The target is an Hpt domain-containing protein from Chitinophaga, possibly one domain of it: MIHFELTHTQQELDLPVAVIVEILEASMRELNKAVSILETSYAAKDHSAIKSIAHKIHGMSMTIRLEELSGLTASIQQMEPEEILSSPIVQQTVEEIRYTQSLISKHLP

The starting design is a 75-residue minibinder: NNPKEIRRFRLIAIPFILLHDSLSEKVKKQILEELRKMIKKNPELKDELKKVIKEQKEEGDGNEEIYEELEEVLN

A model of the two together, with the target as the first chain:
């Protein structure tokens, strides 16, 4: 399972490297916001907000080819509200976001 | 080749919507130009763009009327 591989992202998008780098930088900023929303929404037991942010994370993950994160967020979108709140899936997703960010940051200034 | 081209098209279009406010004007223009080139080469992608816009509206992603209905379906 791919967490993040720049060459894979480059091959899939076939865009100039400078554009891909900016997409990655923007994604890093949005992932920070997404973690905050996930944590706040989970504490508030707001399954609808969790699904909404998971959808956004899923879209970004597909674009930059974050396959593990894509799978976790796709699962959240398919789960029943009580299952989302009672399982470790949200915490697992936060952990995967942070790991993915650590990999992406190695390619950014 | 059409399914692969549709997939790439979606992978390029989605960040314009999801990351719009985080992307520079230069990069946004480059993304738009690539989408226009792809549609010029394969006009069926115009319908795919409309699908992407509709999906993102339903999920509450983006705004500014989904970036002025993705620049009026790339007029």
């Amino acid at each position: 399972m791919i967490h993040f591989e720049l060459t894979h992202t480059q091959q899939e998008l076939d865009l100039p490297v400078a554009v891909i780098v900016e997409i990655l930088e923007a994604s890093m900023r949005e992932l920070n916001k997404a973690v905050s929303i996930l944590e706040t929404s989970y504490a508030a037991k707001d399954h609808s907000a969790i699904k909404s942010i998971a959808h956004k994370i899923h879209g970004m993950s597909m674009t930059i080819r974050l396959e593990e994160l894509s799978g976790l967020t796709a699962s959240i979108q398919q789960m029943e509200p009580e299952e989302i709140l009672s399982s470790p899936i949200v915490q697992q997703t936060v952990e995967e976001i942070r790991y993915t960010q650590s990999l992406i940051s190695k390619h950014l200034p | 080749n059409n399914p692969k081209e549709i997939r790439r098209f979606r992978l390029i279009a989605i960040p314009f919507i999801l990351l719009h406010d985080s992307l520079s004007e230069k990069v946004k223009k480059q993304i738009l130009e690539e989408l226009r080139k792809m549609i010029k080469k394969n006009p069926e992608l115009k319908d795919e763009l409309k699908k992407v816009i509709k999906e993102q509206k339903e999920e509450g992603d983006g705004n500014e009327e989904i970036y002025e209905e993705l620049e009026e379906v790339l007029n």

The site is mostly helical. It takes in target residues E12 to L15, a stretch from V19 to K33, and another from H55 to T63. The binder lays its first helix across this surface, with further contacts from its second and third helices and two loops. Each design modifies the baseline, the best so far. All structures and outcomes here are computed, so real binding may differ.

What happens with L19→D and E34→Q? Binder L19, in the first helix, rests on target A26, E30 and M60, while E34, in the second, touches target L15.

Prediction: The pair is severely damaging, and no reliable pose emerges. Aspartate probably fits badly between a methionine and another acid, though E34→Q may contribute.

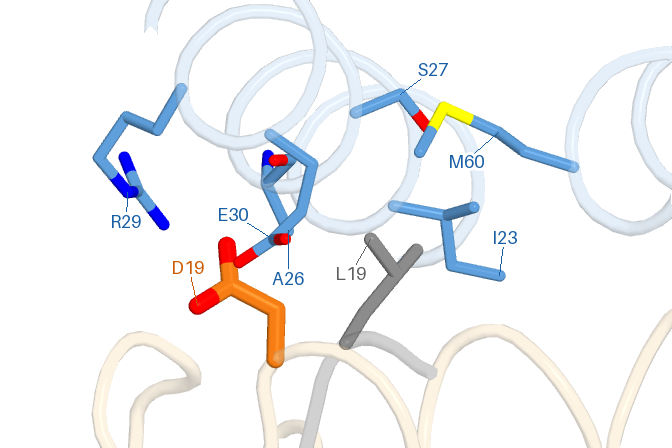
L19→D near target A26, E30 and M60, with the old side chain gray, the new one orange and target residues blue. The close-ups each come from a single predicted structure, whose polar contacts are dashed; the text follows the consensus of the predictions, so the two can differ.

What about L19→Y with V27→H? Binder V27, in the second helix, lies against target V19 and E22.

Prediction: This design scores far below the baseline and has no dependable pose. Either ring could crowd a space that held a smaller aliphatic side chain.

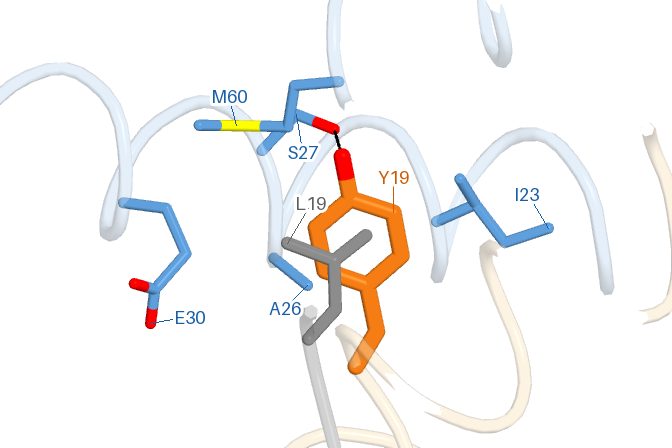
L19→Y beside target A26, E30 and M60.

How does P15→A fare? This binder proline sits within the first helix, against target T63.

Prediction: The design is a much better predicted binder and becomes the baseline. Alanine keeps the T63 contact, binder L11 and I14 now reach T63 too, and R8 settles against target L13. Proline lacks the amide hydrogen a helix needs, so replacing it probably lets the helix sit more evenly.

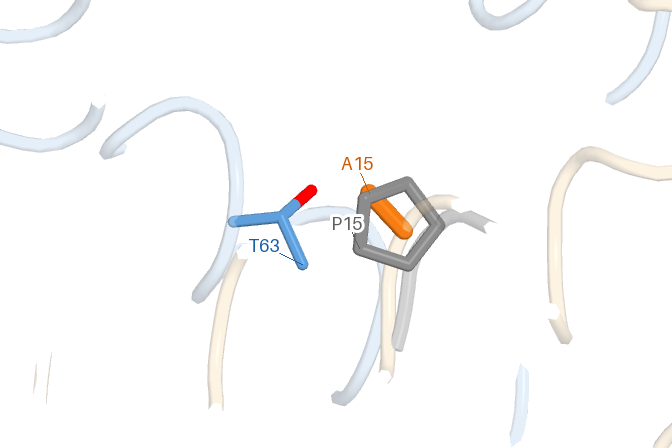
P15→A next to target T63.

What do L11→N and S22→E do in the first helix? Binder L11 touches target E12, M62 and T63. S22 lies against target A26 and E30, hydrogen-bonds to E30 and makes a backbone hydrogen bond with R29.

Prediction: Together they are predicted to improve binding, and both join the baseline. N11 gives up M62 but hydrogen-bonds to target E12. Binder E22 forms salt bridges with target R29 and K33, although it sits near the like-charged E30. Either new pairing could explain the gain.

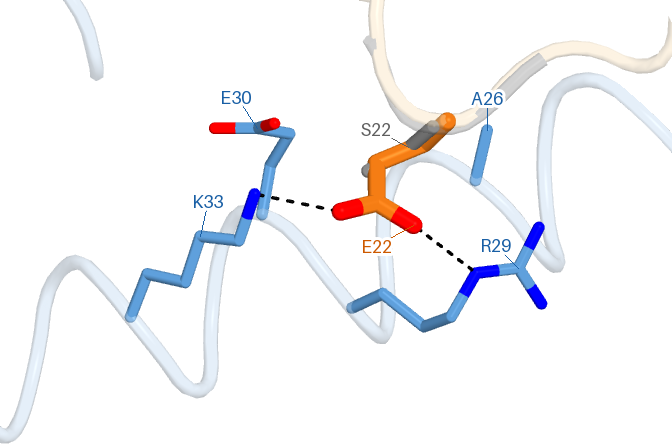
S22→E among target A26, R29, E30 and K33.

What if R8→N comes with N11→I? Binder R8, in the first helix, lies on target L13 and D14 and hydrogen-bonds to their backbone. N11 bonds to target E12 and touches T63.

Prediction: The combination is predicted to be harmful. N8 bonds to the backbone of target Q11 and E12 instead, while I11 adds contact with L13 but loses the bond to E12. That loss is one plausible cause.

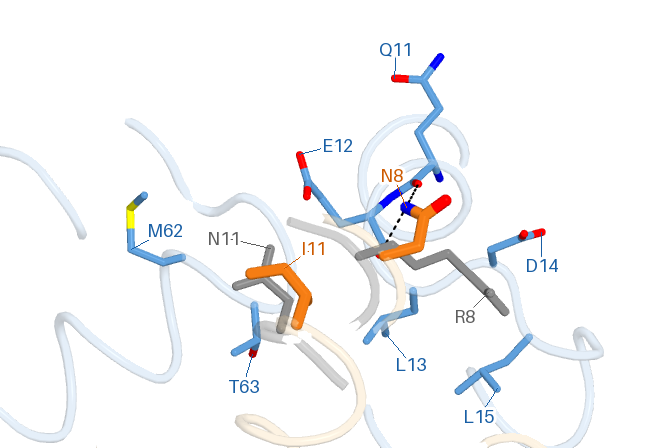
R8→N and N11→I near target Q11 to L15, M62 and T63.

How do I14→R and E59→Q compare with the baseline? Binder I14, in the first helix, touches target T63, and E59, in the third, hydrogen-bonds to target H55.

Prediction: They score about level with it and are not kept. R14 contacts target G59, and Q59 stays against H55 without the bond. Neither original interaction seems essential.

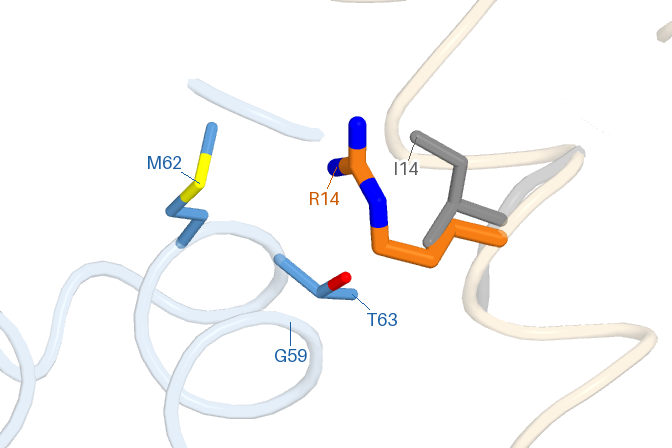
I14→R near target G59, M62 and T63.

What does V27→R do alone? In this baseline, the binder's valine touches target E22.

Prediction: It is predicted to impair binding. Arginine makes a salt bridge with target E22 and reaches A18 and V19, so the contacts do not explain the decline. Immobilizing a long, charged side chain may cost more than the bridge returns.

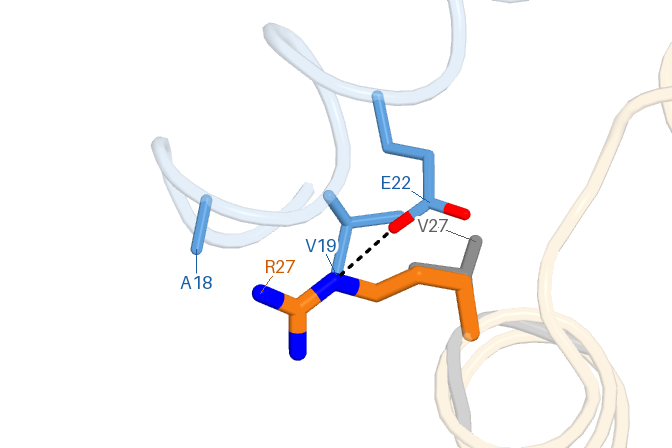
V27→R beside target A18, V19 and E22.

What about R8→K with L18→F? Binder R8 bonds to the backbone of target L13 and D14, and L18, in the first helix, covers target G59 and M60.

Prediction: This is a much poorer predicted binder. K8 touches D14 without the backbone bonds, and F18 trades M60 for K56. Hydrogen bonds to target E22 and H55 also disappear. The ring may be too bulky here, but the lysine could share responsibility.

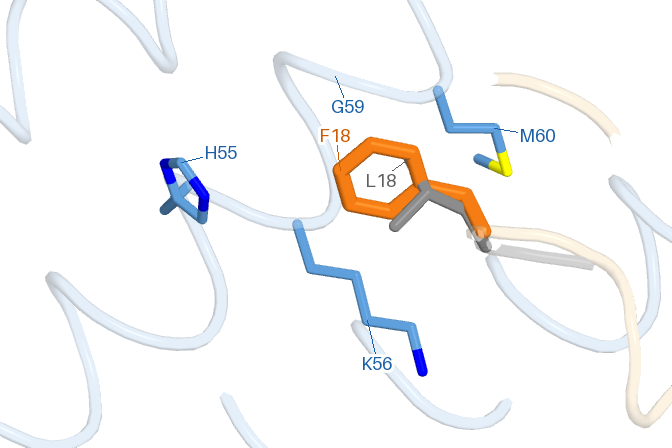
L18→F near target H55, K56, G59 and M60.

Does D61→N make a difference? This binder loop residue hydrogen-bonds to target H55.

Prediction: The substitution is predicted to be harmless but no help, so D61 stays. Asparagine loses the bond and only grazes target K56, suggesting that the bond and the negative charge are dispensable.

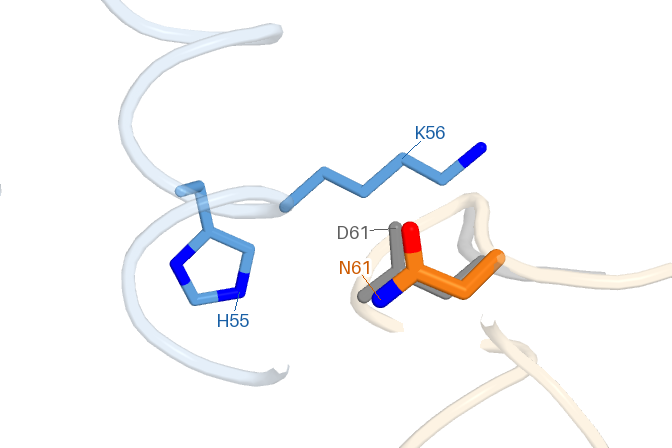
D61→N near target H55 and K56.

How do R8→Y and N11→H fare? The binder's original pair hydrogen-bonds to the target's L13 and D14 backbone and to E12, respectively.

Prediction: The design scores below the baseline. Y8 keeps a bond to the D14 backbone and H11 one to E12, but binder I12, I14 and Q30 lose their contacts with target L15, T63 and V19. The rings may nudge the binder out of position.

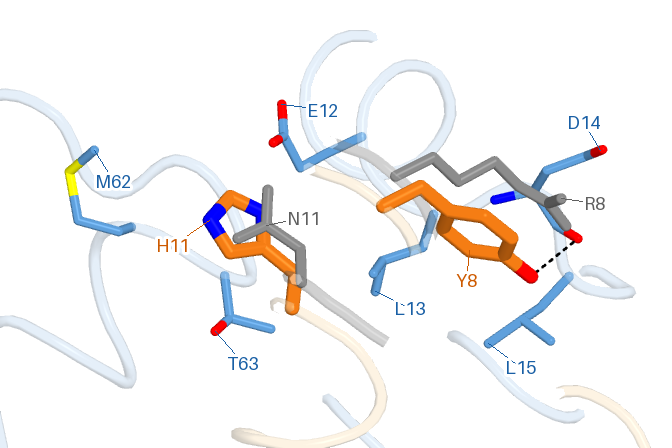
R8→Y and N11→H beside target E12 to L15, M62 and T63.

What follows from Q30→E? Binder Q30, in the second helix, rests on target V19.

Prediction: It is predicted to be tolerated, without gain, and is not adopted. Glutamate has nearly the same shape and keeps the V19 contact, so charge seems to matter little here.

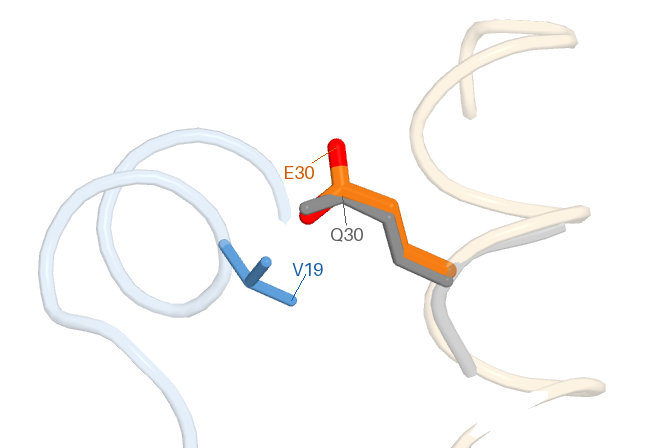
Q30→E next to target V19.

And R8→I with Q30→Y? These replace the binder's backbone-bonding arginine at target L13 and D14 and its glutamine at target V19.

Prediction: The score hardly moves, and the baseline stands. I8 touches L13 and D14 without hydrogen bonds, while Y30 covers target P16 as well as V19. Binder N11 gains a bond to the target's E12 backbone. The additions may offset the losses.

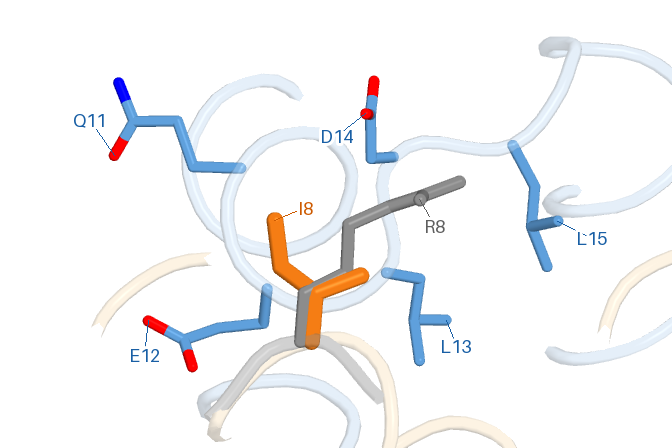
R8→I beside target Q11 to L15.

What if N11→L restores the starting residue? The binder's asparagine bonds to target E12 and touches T63.

Prediction: The reversal is predicted to be harmful. Leucine regains target M62 but cannot hydrogen-bond to E12. This isolates asparagine as the better of the two, probably because a small polar group suits the neighboring acid.

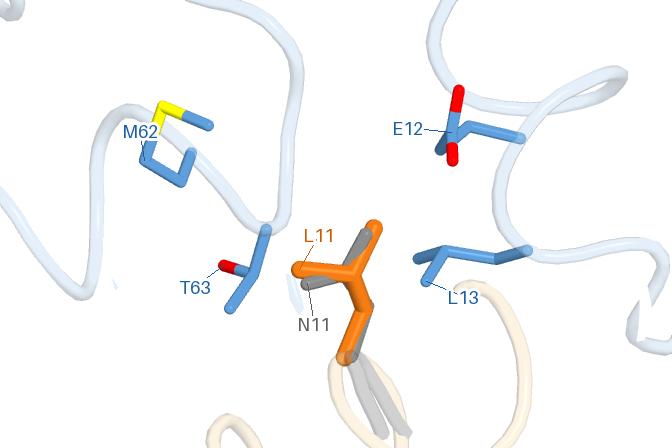
N11→L among target E12, L13, M62 and T63.

How does D61→R fare, replacing the binder aspartate that bonds to target H55?

Prediction: It makes a poorer predicted binder, even though arginine lies against H55 and bonds to its backbone. Since neutral asparagine is tolerated, the trouble may be bulk, or positive charge near target K56.

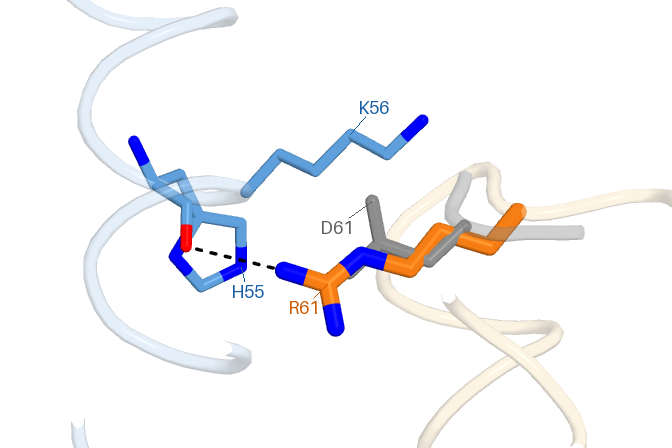
D61→R near target H55 and K56.

What do R8→F and E59→L do? Binder R8 hydrogen-bonds to the target's L13 and D14 backbone, and E59 to H55.

Prediction: They are predicted to impair binding sharply. F8 touches target Q11, E12 and D14, L59 touches H55, and neither side chain can hydrogen-bond. Hydrophobic groups may suit these polar surroundings poorly, though their separate effects are unknown.

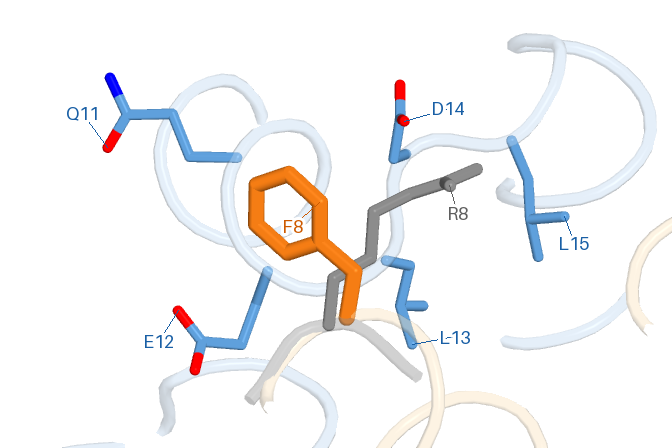
R8→F beside target Q11 to L15.

What does R8→L do by itself, in place of the binder arginine at target L13 and D14?

Prediction: It scores far below the baseline. Leucine touches target E12, L13 and D14 without the backbone bonds. Binder N11 leaves target T63, and binder S24 loses its bond to target E22. Yet isoleucine also lacks the backbone bonds and is tolerated alongside Q30→Y, so side-chain shape or compensation by the tyrosine may matter too.

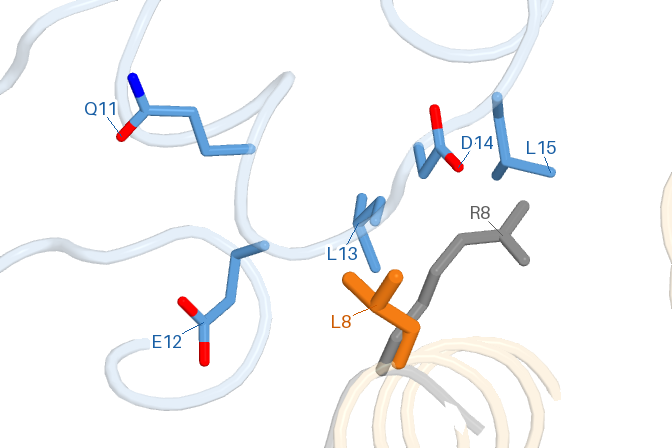
R8→L near target Q11 to L15.

What about shortening two side chains with L19→V and E34→D? Binder L19 contacts target A26, E30 and M60, and E34 contacts target L15.

Prediction: The pair is predicted to be damaging. Both keep their partners and binder R8 gains a salt bridge with target D14, but binder S24 loses its bond to target E22. The shorter side chains may fit less snugly.

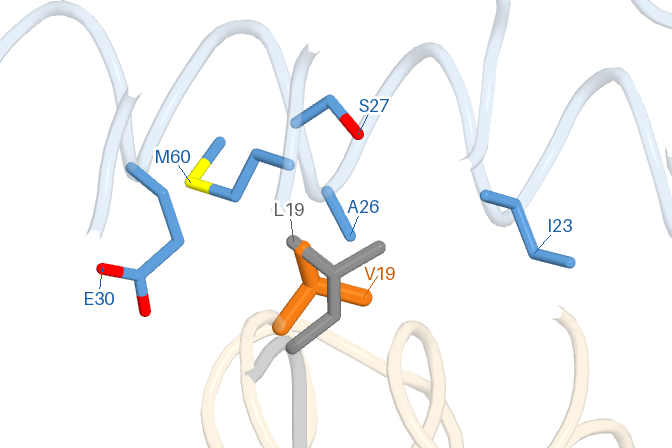
L19→V beside target A26, E30 and M60.

How does E22→I fare with E59→Q? Binder E22 forms salt bridges with target R29 and K33, and E59 bonds to target H55.

Prediction: The design is a far poorer predicted binder. I22 keeps only target A26 and E30, and Q59 has no stable partner. Because E59→Q is tolerated alongside I14→R, the lost salt bridges are the likelier cause.

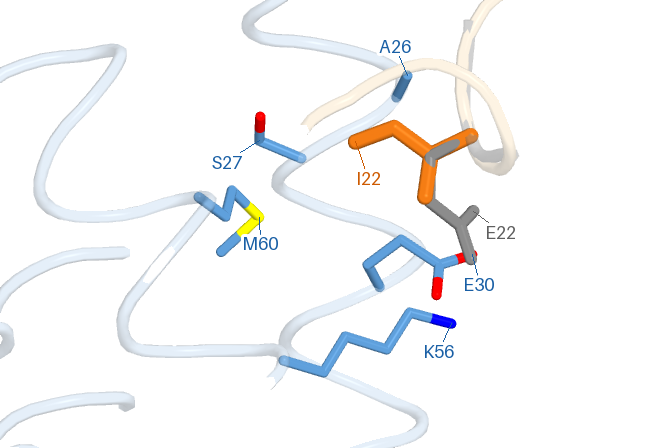
E22→I with target A26, S27, E30, K56 and M60, the old binder overlaid on the new pose.

What happens with R7→K and L18→R? Binder R7, in the first helix, forms a salt bridge with target E12, and L18 covers target G59 and M60.

Prediction: These are predicted to be very harmful. K7 preserves the bridge. R18 bonds to the backbone of target K56, but both it and binder L19 lose M60. Disrupting this hydrophobic cluster is the likely cause, although R7→K is not tested alone.

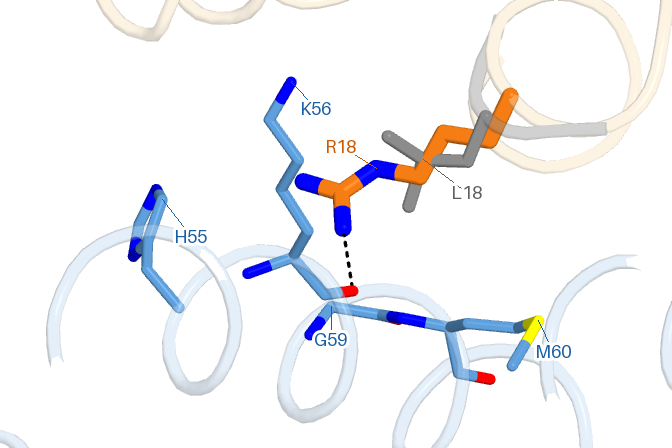
L18→R near target H55, K56, G59 and M60.

The best design carries L11→N, P15→A and S22→E. It is a far better predicted binder than the start, with a confidently modelled interface: NNPKEIRRFRNIAIAFILLHDELSEKVKKQILEELRKMIKKNPELKDELKKVIKEQKEEGDGNEEIYEELEEVLN

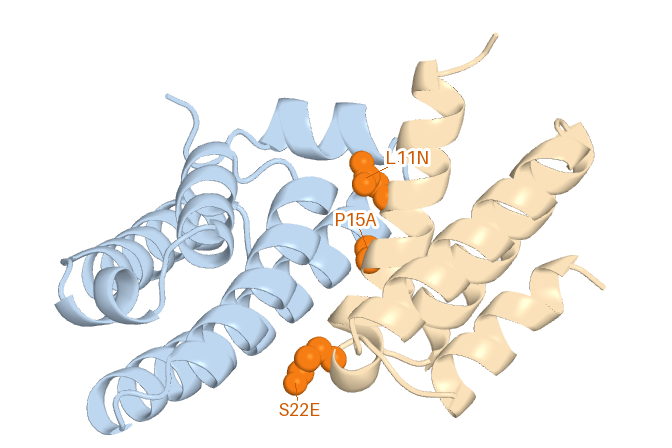
The final complex, with the target pale blue, the binder pale orange and side chains that differ from the start as orange spheres.

What does this target want from a binder? The predictions favor a regular first helix, with alanine rather than proline at binder position 15, near target T63. They favor leucines at binder positions 18 and 19, over target G59, M60 and A26. Every design that replaces either scores lower, though each also carries a second substitution.

Around that hydrophobic center, the predictions favor polar partners: binder R7 and N11 for target E12, binder R8 for the L13 and D14 backbone, and probably binder E22 for target R29 and K33. Binder positions 14, 30 and 59 appear more forgiving, and 61 accepts aspartate or asparagine. The predictions argue against leucine at binder position 8 or 11 and arginine at 27 or 61, and, less directly, against rings or charges at 18 and 19.